# Reading the interface between a minibinder and CheC

The target is the CheY-P phosphatase CheC from Jeotgalibaca.

Target sequence: MSNNFSESEIDLLKEMINVGGGNVATSISEIFGKRVHMNVPFINQFTYEQVFQTVMPAEKFVKAVQIQVVGDLEGQFLFILDESGISRLDQAYKEILKKDKKLANSAVTELANILVNQFLNAIIQLFDLSAQSLVPILAEDMFGSLLSSAYLEEFQYDDLVWIFKNEFWIEEQKWESALYFVPHSGNLEKLITEINF

Starting minibinder: MPTPEQMKQKLLRVLAQVIAEEQGHAQKAKALKAAGEDASQLQDNLELQLPNIVENAERLIQRYADRGYITEEQAKEILADFVKKLAEKTQ

Predicted complex (target, then binder):
Amino acid sequence: MSNNFSESEIDLLKEMINVGGGNVATSISEIFGKRVHMNVPFINQFTYEQVFQTVMPAEKFVKAVQIQVVGDLEGQFLFILDESGISRLDQAYKEILKKDKKLANSAVTELANILVNQFLNAIIQLFDLSAQSLVPILAEDMFGSLLSSAYLEEFQYDDLVWIFKNEFWIEEQKWESALYFVPHSGNLEKLITEINF
Amino acid sequence: MPTPEQMKQKLLRVLAQVIAEEQGHAQKAKALKAAGEDASQLQDNLELQLPNIVENAERLIQRYADRGYITEEQAKEILADFVKKLAEKTQ
């Protein structure tokens, strides 16, 4: 309760994220060279145990991008794309390298940066925060191992994890992605007591 | 606590950022055309997204009015200005 945003704050945050959705779709279109549109993201909060029961099994092997956030907002994002999306991103990345070798970054990492910054910028602007993301780290492991490691790194034991699910279409193919934000222990509670609107 | 005027300024800043990013995409499309390269997919996606961007901006602006940060008259003015600037900057 005290470490969560209100339903009113979440509603406004969702609309601030949505206003940037067209820009995000265009940026993704540049990566793939294909038409993109996005749906409104789903925003949910779950306990650690609820995530494994309702969102994704702990045993599922995933590719994730970890992005640390420092400043007024502290914690880390885990960006997760399913196996079919990973394969399509890797294919597009290889095509970019074949045509133009200016980019050395993984297509998964680039997509993660776009989506994390869309969410982070909305939070920063809505709540008038100073925060920044750090260099992404690619990891592959079971989902439970990655989420538990994030909790440990942030000294987090009992706060809710934030889940932002994005659905988008690259031409006719549906893609699903999820961002998991694990706050640093005590950080959201402090921010919420200082943020009154 | 943010004042209504401070919240209004946050709204205007977000809307300006949306316009600036779309202007960046439009400028890239123009640069591709000027270089004799294919800009058709970027231009098509820009055109596809503009109605959605306007609709989403309208929703956000209305949420600010609903919360009392701006009046309904201000909301109409802000939306009209946003649409005009978006069209000008993405030509």

Every structure and binding outcome here comes from prediction, not measurement.

## Position 44 and the surface around target N23

The first trial changes D to A at position 44, and predicted binding holds. Neither side chain keeps a steady contact with the target from this spot on the binder's second helix, which may explain the tolerance. A hydrogen bond to target N23 shifts from binder E21 to E22. The starting design remains the template, the best design so far on which each trial builds.

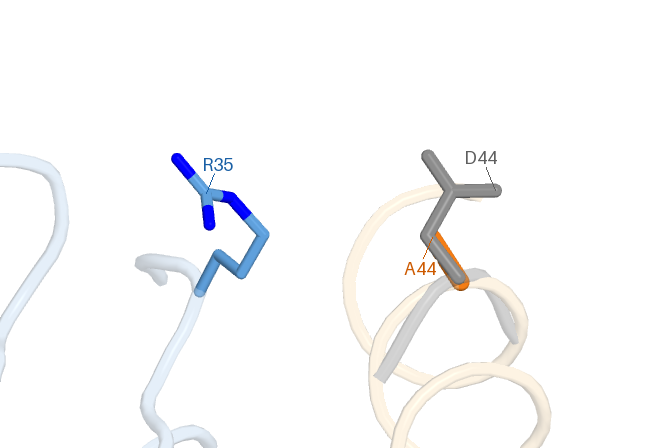
D to A at position 44 near target R35, with the old side chain gray, the new one orange and target residues blue. The close-ups each come from a single predicted structure, whose polar contacts are dashed; the description keeps to bonds found in a majority of the models.

E to A at position 22, on the first helix, is likely an improvement. Glutamate rests against target N23 and hydrogen-bonds to its backbone. Alanine bonds to N23 through its own backbone, while binder H25 gains hydrogen bonds to the N23 backbone and target E30. The smaller residue may let the helix settle more comfortably. A22 joins the template.

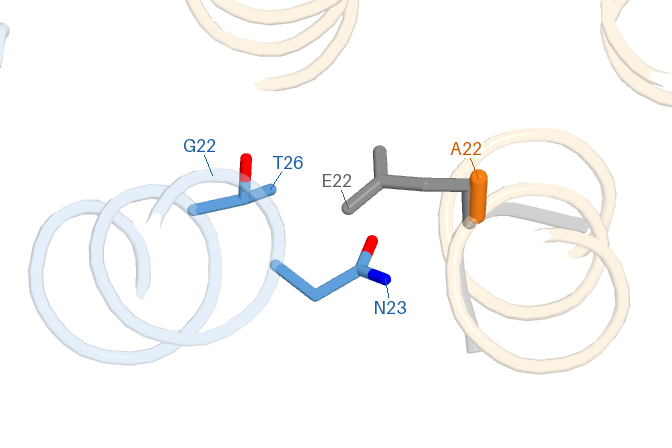
E to A at position 22, with target G22, N23 and T26.

With H to N at position 25 and I to K at position 53, the binder is expected to bind less tightly. In the template, H25 lies across target N23, T26 and S27, and I53 covers target G22. The variant docks differently, with N25 against target E59, F61 and M142 and K53 in a salt bridge with target D141. Losing a ring and a hydrophobic side chain may weaken the original fit, though their effects cannot be separated.

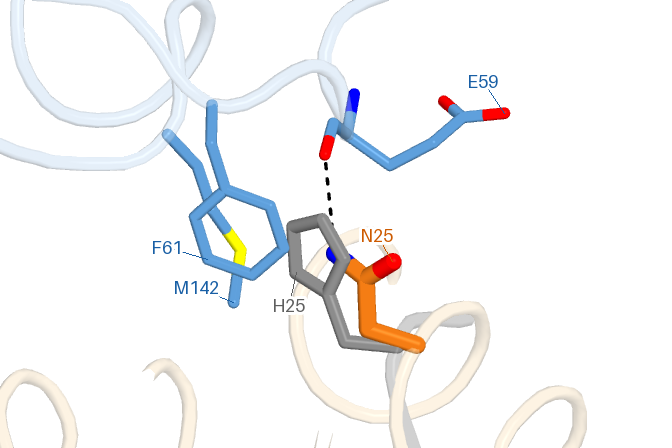
H to N at position 25, with the old binder laid onto the new pose beside target E59, F61 and M142.

## The acidic patch and the stretch from target N23 to V36

Upon substitution of R to N at position 63, on the second helix, the complex is predicted to form far less readily. Arginine makes salt bridges with target D11 and E15, whereas the variant cannot be placed reliably at all. A short, polar asparagine probably offers this patch neither charge pairing nor much packing surface.

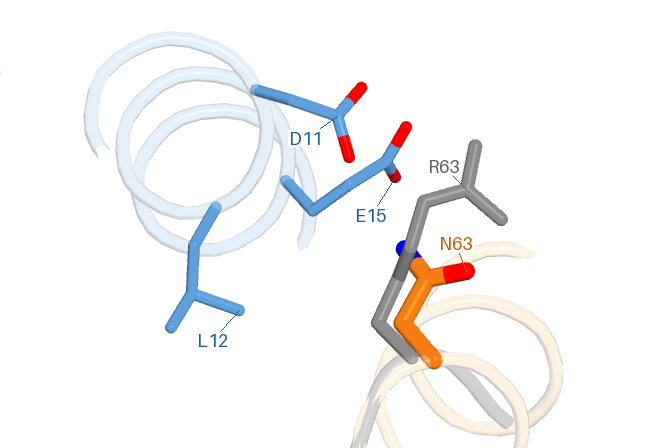
R to N at position 63, laid onto the template's pose near target D11, L12 and E15.

The next trial puts H to F at position 25 to the test, and modelled binding stays about level. Phenylalanine gives up histidine's hydrogen bonds but still covers target N23, T26 and S27, and leans on E30 too. A flat ring may matter more here than polar atoms. The template keeps H25.

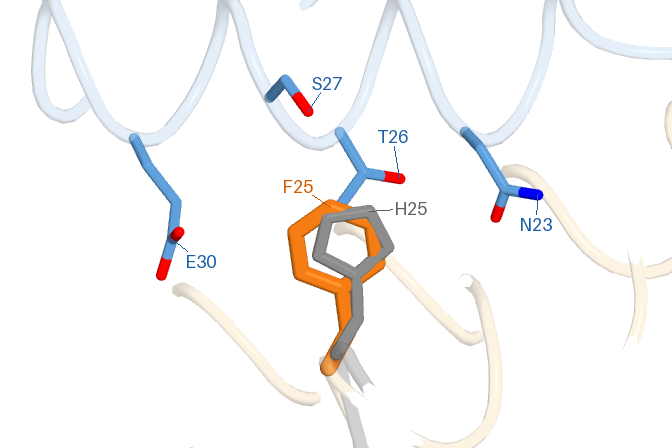
H to F at position 25, with target N23, T26, S27 and E30.

N to A at position 45, on the second helix, is likely a gain. Asparagine contacts target S29 and hydrogen-bonds to the backbone of target V36, while alanine only grazes T26 and S29. Binder H25 also loses its bond to target E30. The contacts do not explain the gain, though asparagine's bond may not repay the cost of shedding its water. A45 is carried forward.

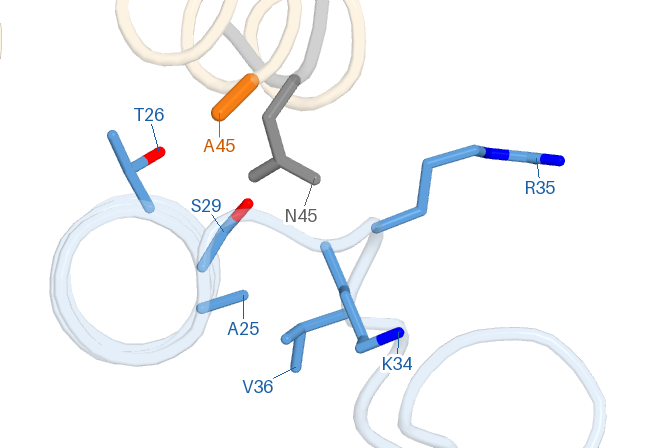
N to A at position 45, with target T26, S29 and V36 among the surrounding residues.

## Around target V19 and along the binder's first helix

With A to E at position 22 and L to Y at position 60, the binder is expected to bind far less tightly. In the template, A22 sits by target N23 and L60 nestles against target E15, M16 and V19. The variant has no dependable pose. Glutamate reverses an earlier gain and tyrosine may crowd a snug site, but the share of each is unknown.

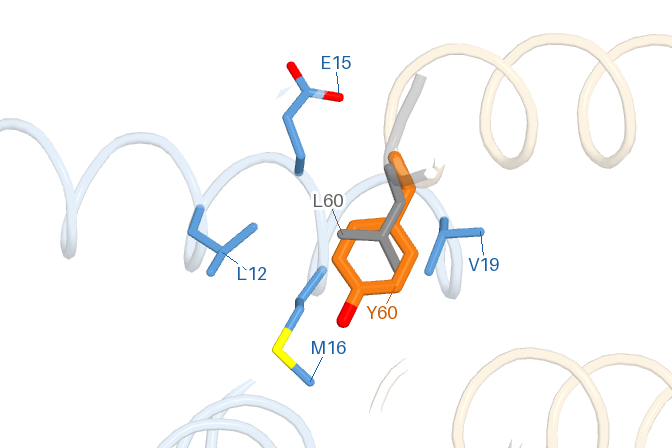
L to Y at position 60, with target L12, E15, M16 and V19.

After V to I at position 18, the modelled complex forms much less readily. Both residues touch target V19 and make a backbone hydrogen bond to target N23, and the variant even gains hydrogen bonds elsewhere. The contacts leave this loss unexplained, although there may be little room for the extra carbon.

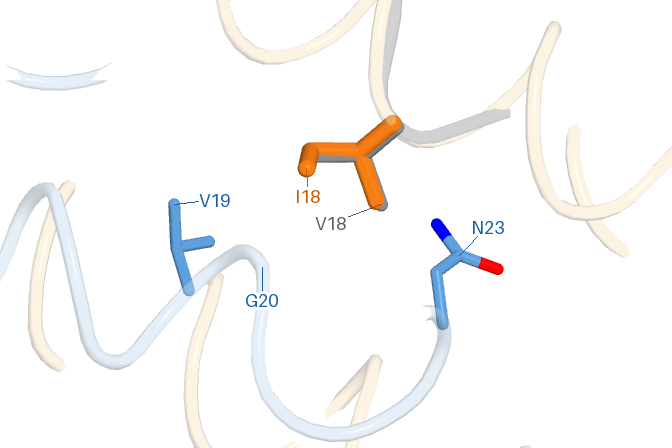
V to I at position 18, with target V19, G20 and N23.

For Q to T at position 17 together with H to N at position 25, predicted binding worsens sharply. Q17 only brushes target N121 and Q125, while T17 hydrogen-bonds to Q125. N25, however, reaches only target T26, losing histidine's hold on N23 and S27. That fits a preference for a ring at position 25, without ruling out a cost from threonine.

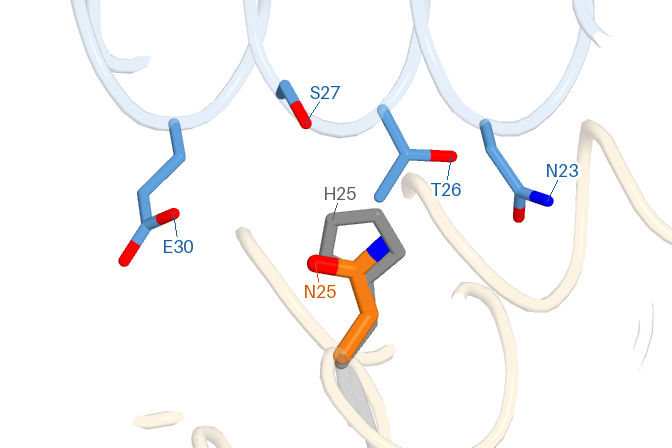
H to N at position 25, with target N23, T26, S27 and E30.

## The polar contacts of the binder's second helix

Q to H at position 49 with R to K at position 67 is likely a setback. Histidine preserves glutamine's contacts with target G22, A25 and the V36 backbone, and adds T26. Lysine still reaches target S8 and L12 but loses arginine's bond to the S8 backbone and its salt bridge with D11. Those losses are a plausible cause, though neither substitution is tried alone.

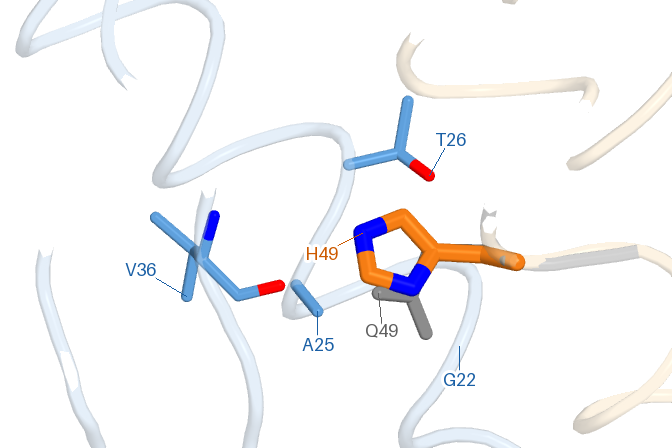
Q to H at position 49, with target G22, A25, T26 and V36.

With R to K at position 59, the binder is expected to hold on less tightly. Arginine lies along target E15 and forms a salt bridge with it, while lysine scarcely reaches it. A new salt bridge between binder R13 and target D128 does not compensate. Since the charge is unchanged, arginine's length and broad tip seem to matter.

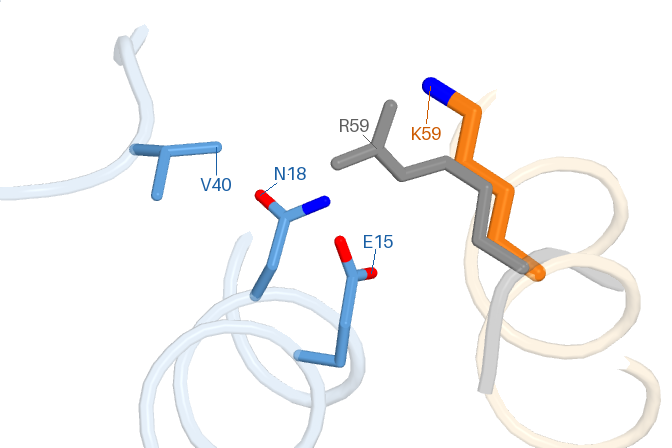
R to K at position 59, with target E15, N18 and V40.

Upon N to S at position 56 and A to M at position 57, the complex is predicted to form far less readily. N56 hydrogen-bonds to both the side chain and backbone of target N18, and A57 lightly touches target V19. No convincing pose emerges for the variant. Serine may be too short, methionine too bulky, or both.

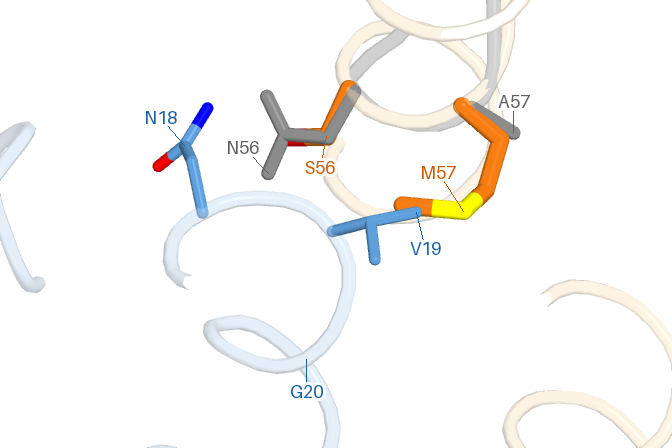
N to S at position 56 and A to M at position 57, laid onto the template's pose near target N18, V19 and G20.

When the substitution is Q to E at position 41, computed binding worsens. Both residues touch target G33, but glutamate loses the hydrogen bond to target S29, and binder K28 stops resting on target E30. A negative charge may be unwelcome so near that acidic residue.

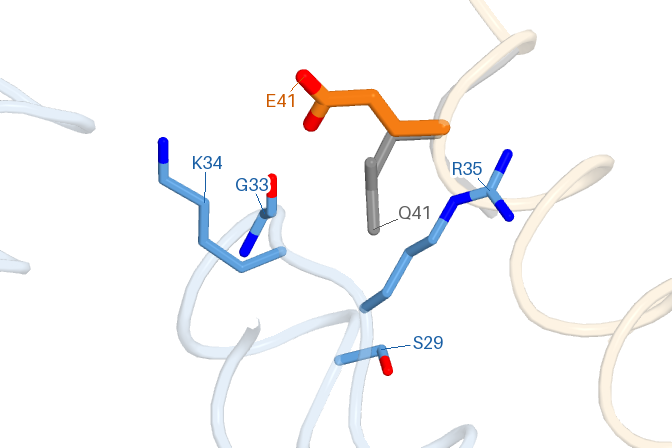
Q to E at position 41, with target S29, G33, K34 and R35.

## The target helix from S8 to V19

R to P at position 59 with R to K at position 67 is likely a large setback. Proline loses the salt bridge with target E15, and lysine keeps only a hydrogen bond to target S8. Binder R63 also loses its salt bridge with target D11. Proline lacks the backbone hydrogen that a helix relies on, so distortion may compound these losses.

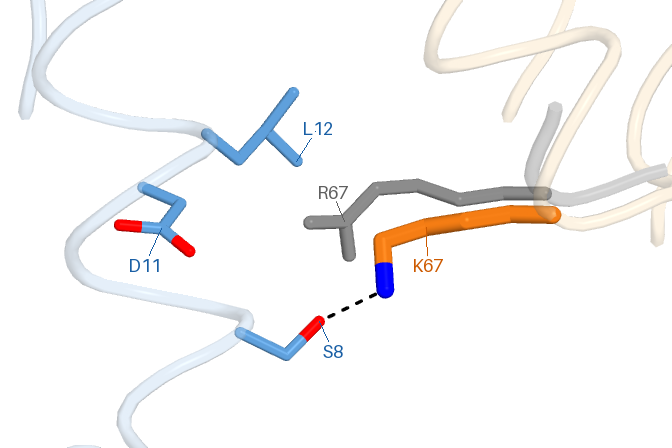
R to K at position 67, with target S8, D11 and L12.

With L to V at position 42 and L to A at position 60, much weaker binding is expected. L42 skims target T26 and E30, and valine settles against E30. Alanine at position 60 loses target M16 and hardly meets E15 and V19. An unfilled hydrophobic site is a plausible explanation, though the pairing leaves it unproven.

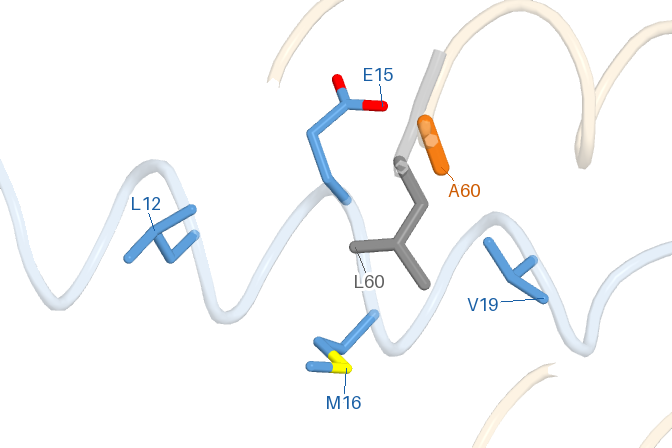
L to A at position 60, with target L12, E15, M16 and V19.

After K to M at position 10 and R to M at position 67, the modelled complex forms about as readily. On the first helix, M10 replaces a hydrogen bond to the backbone of target L126 with packing against that residue. M67 keeps target L12 but gives up the polar links to S8 and D11. Nonpolar contact may offset the lost bonds. The template is unchanged.

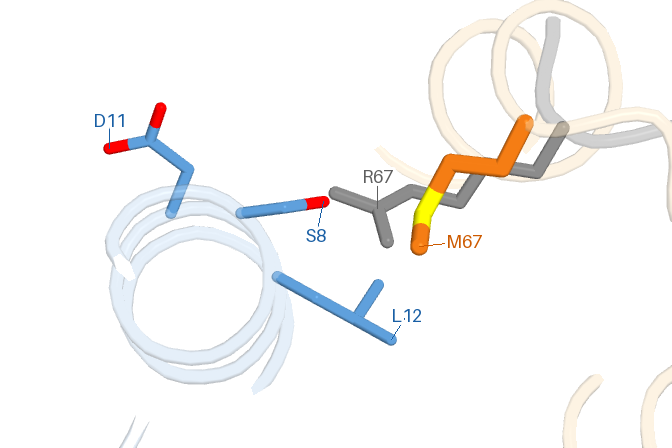
R to M at position 67, with target S8, D11 and L12.

For L to F at position 48 together with R to L at position 63, predicted binding improves. F48 lies against target R35, as leucine does, and binder D44 gains a salt bridge with R35. L63 trades arginine's salt bridges with target D11 and E15 for packing against L12 and E15. An aromatic ring can pair well with arginine, and leucine may suit target L12 and the carbon stem of E15. Either or both could be responsible, and both are kept.

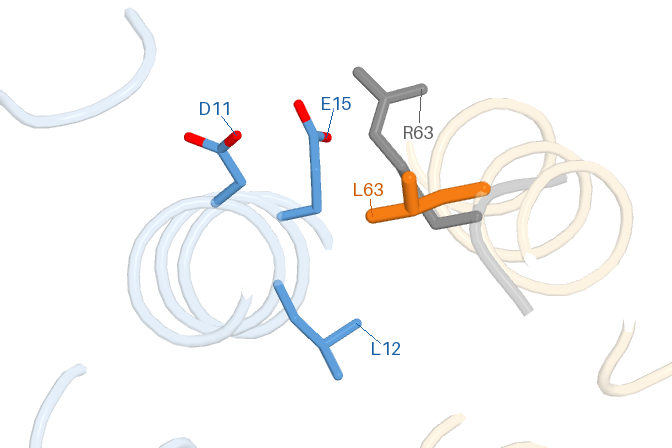
R to L at position 63, with target D11, L12 and E15.

## The interface as a whole

The best design combines E to A at position 22, N to A at position 45, L to F at position 48 and R to L at position 63. Its interface is confidently modelled, and its predicted binding is far better than that of the starting design.

Final sequence: MPTPEQMKQKLLRVLAQVIAEAQGHAQKAKALKAAGEDASQLQDALEFQLPNIVENAERLIQLYADRGYITEEQAKEILADFVKKLAEKTQ

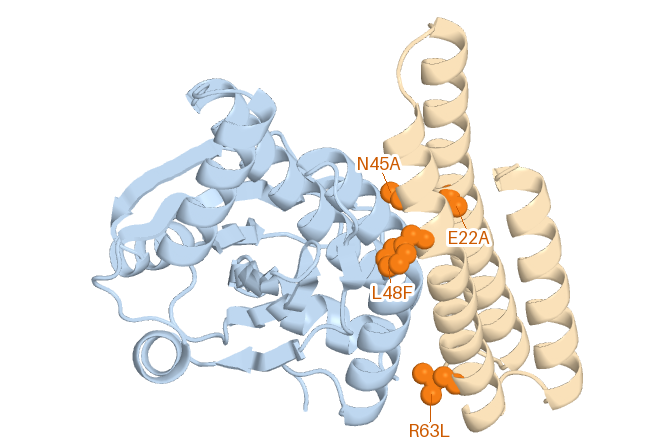
The final complex, with the target pale blue, the binder pale orange and the side chains that differ from the start as orange spheres.

The predictions favor a closely fitted hydrophobic center, with binder V18 and L60 against target V19. Even isoleucine at position 18 fares badly, as do paired substitutions that enlarge or shrink position 60. Along the target's N23 to S29 stretch, they favor alanine at binder positions 22 and 45 and a ring, histidine or phenylalanine, at position 25.

Among the polar contacts, they favor neutral glutamine at position 41 and arginine at position 59, facing target E15. Binder Q49, I53, N56 and A57 also look worth keeping, though that evidence comes only from paired substitutions. Toward the edges, nonpolar packing can apparently stand in for polar bonds: F48 with L63 is favored, and M10 with M67 is tolerated.

The predictions argue against glutamate at positions 22 and 41, lysine at position 59 and asparagine at position 63. With less certainty about the cause, they also disfavor variants carrying asparagine at position 25, lysine at position 67 or a proline within the second helix.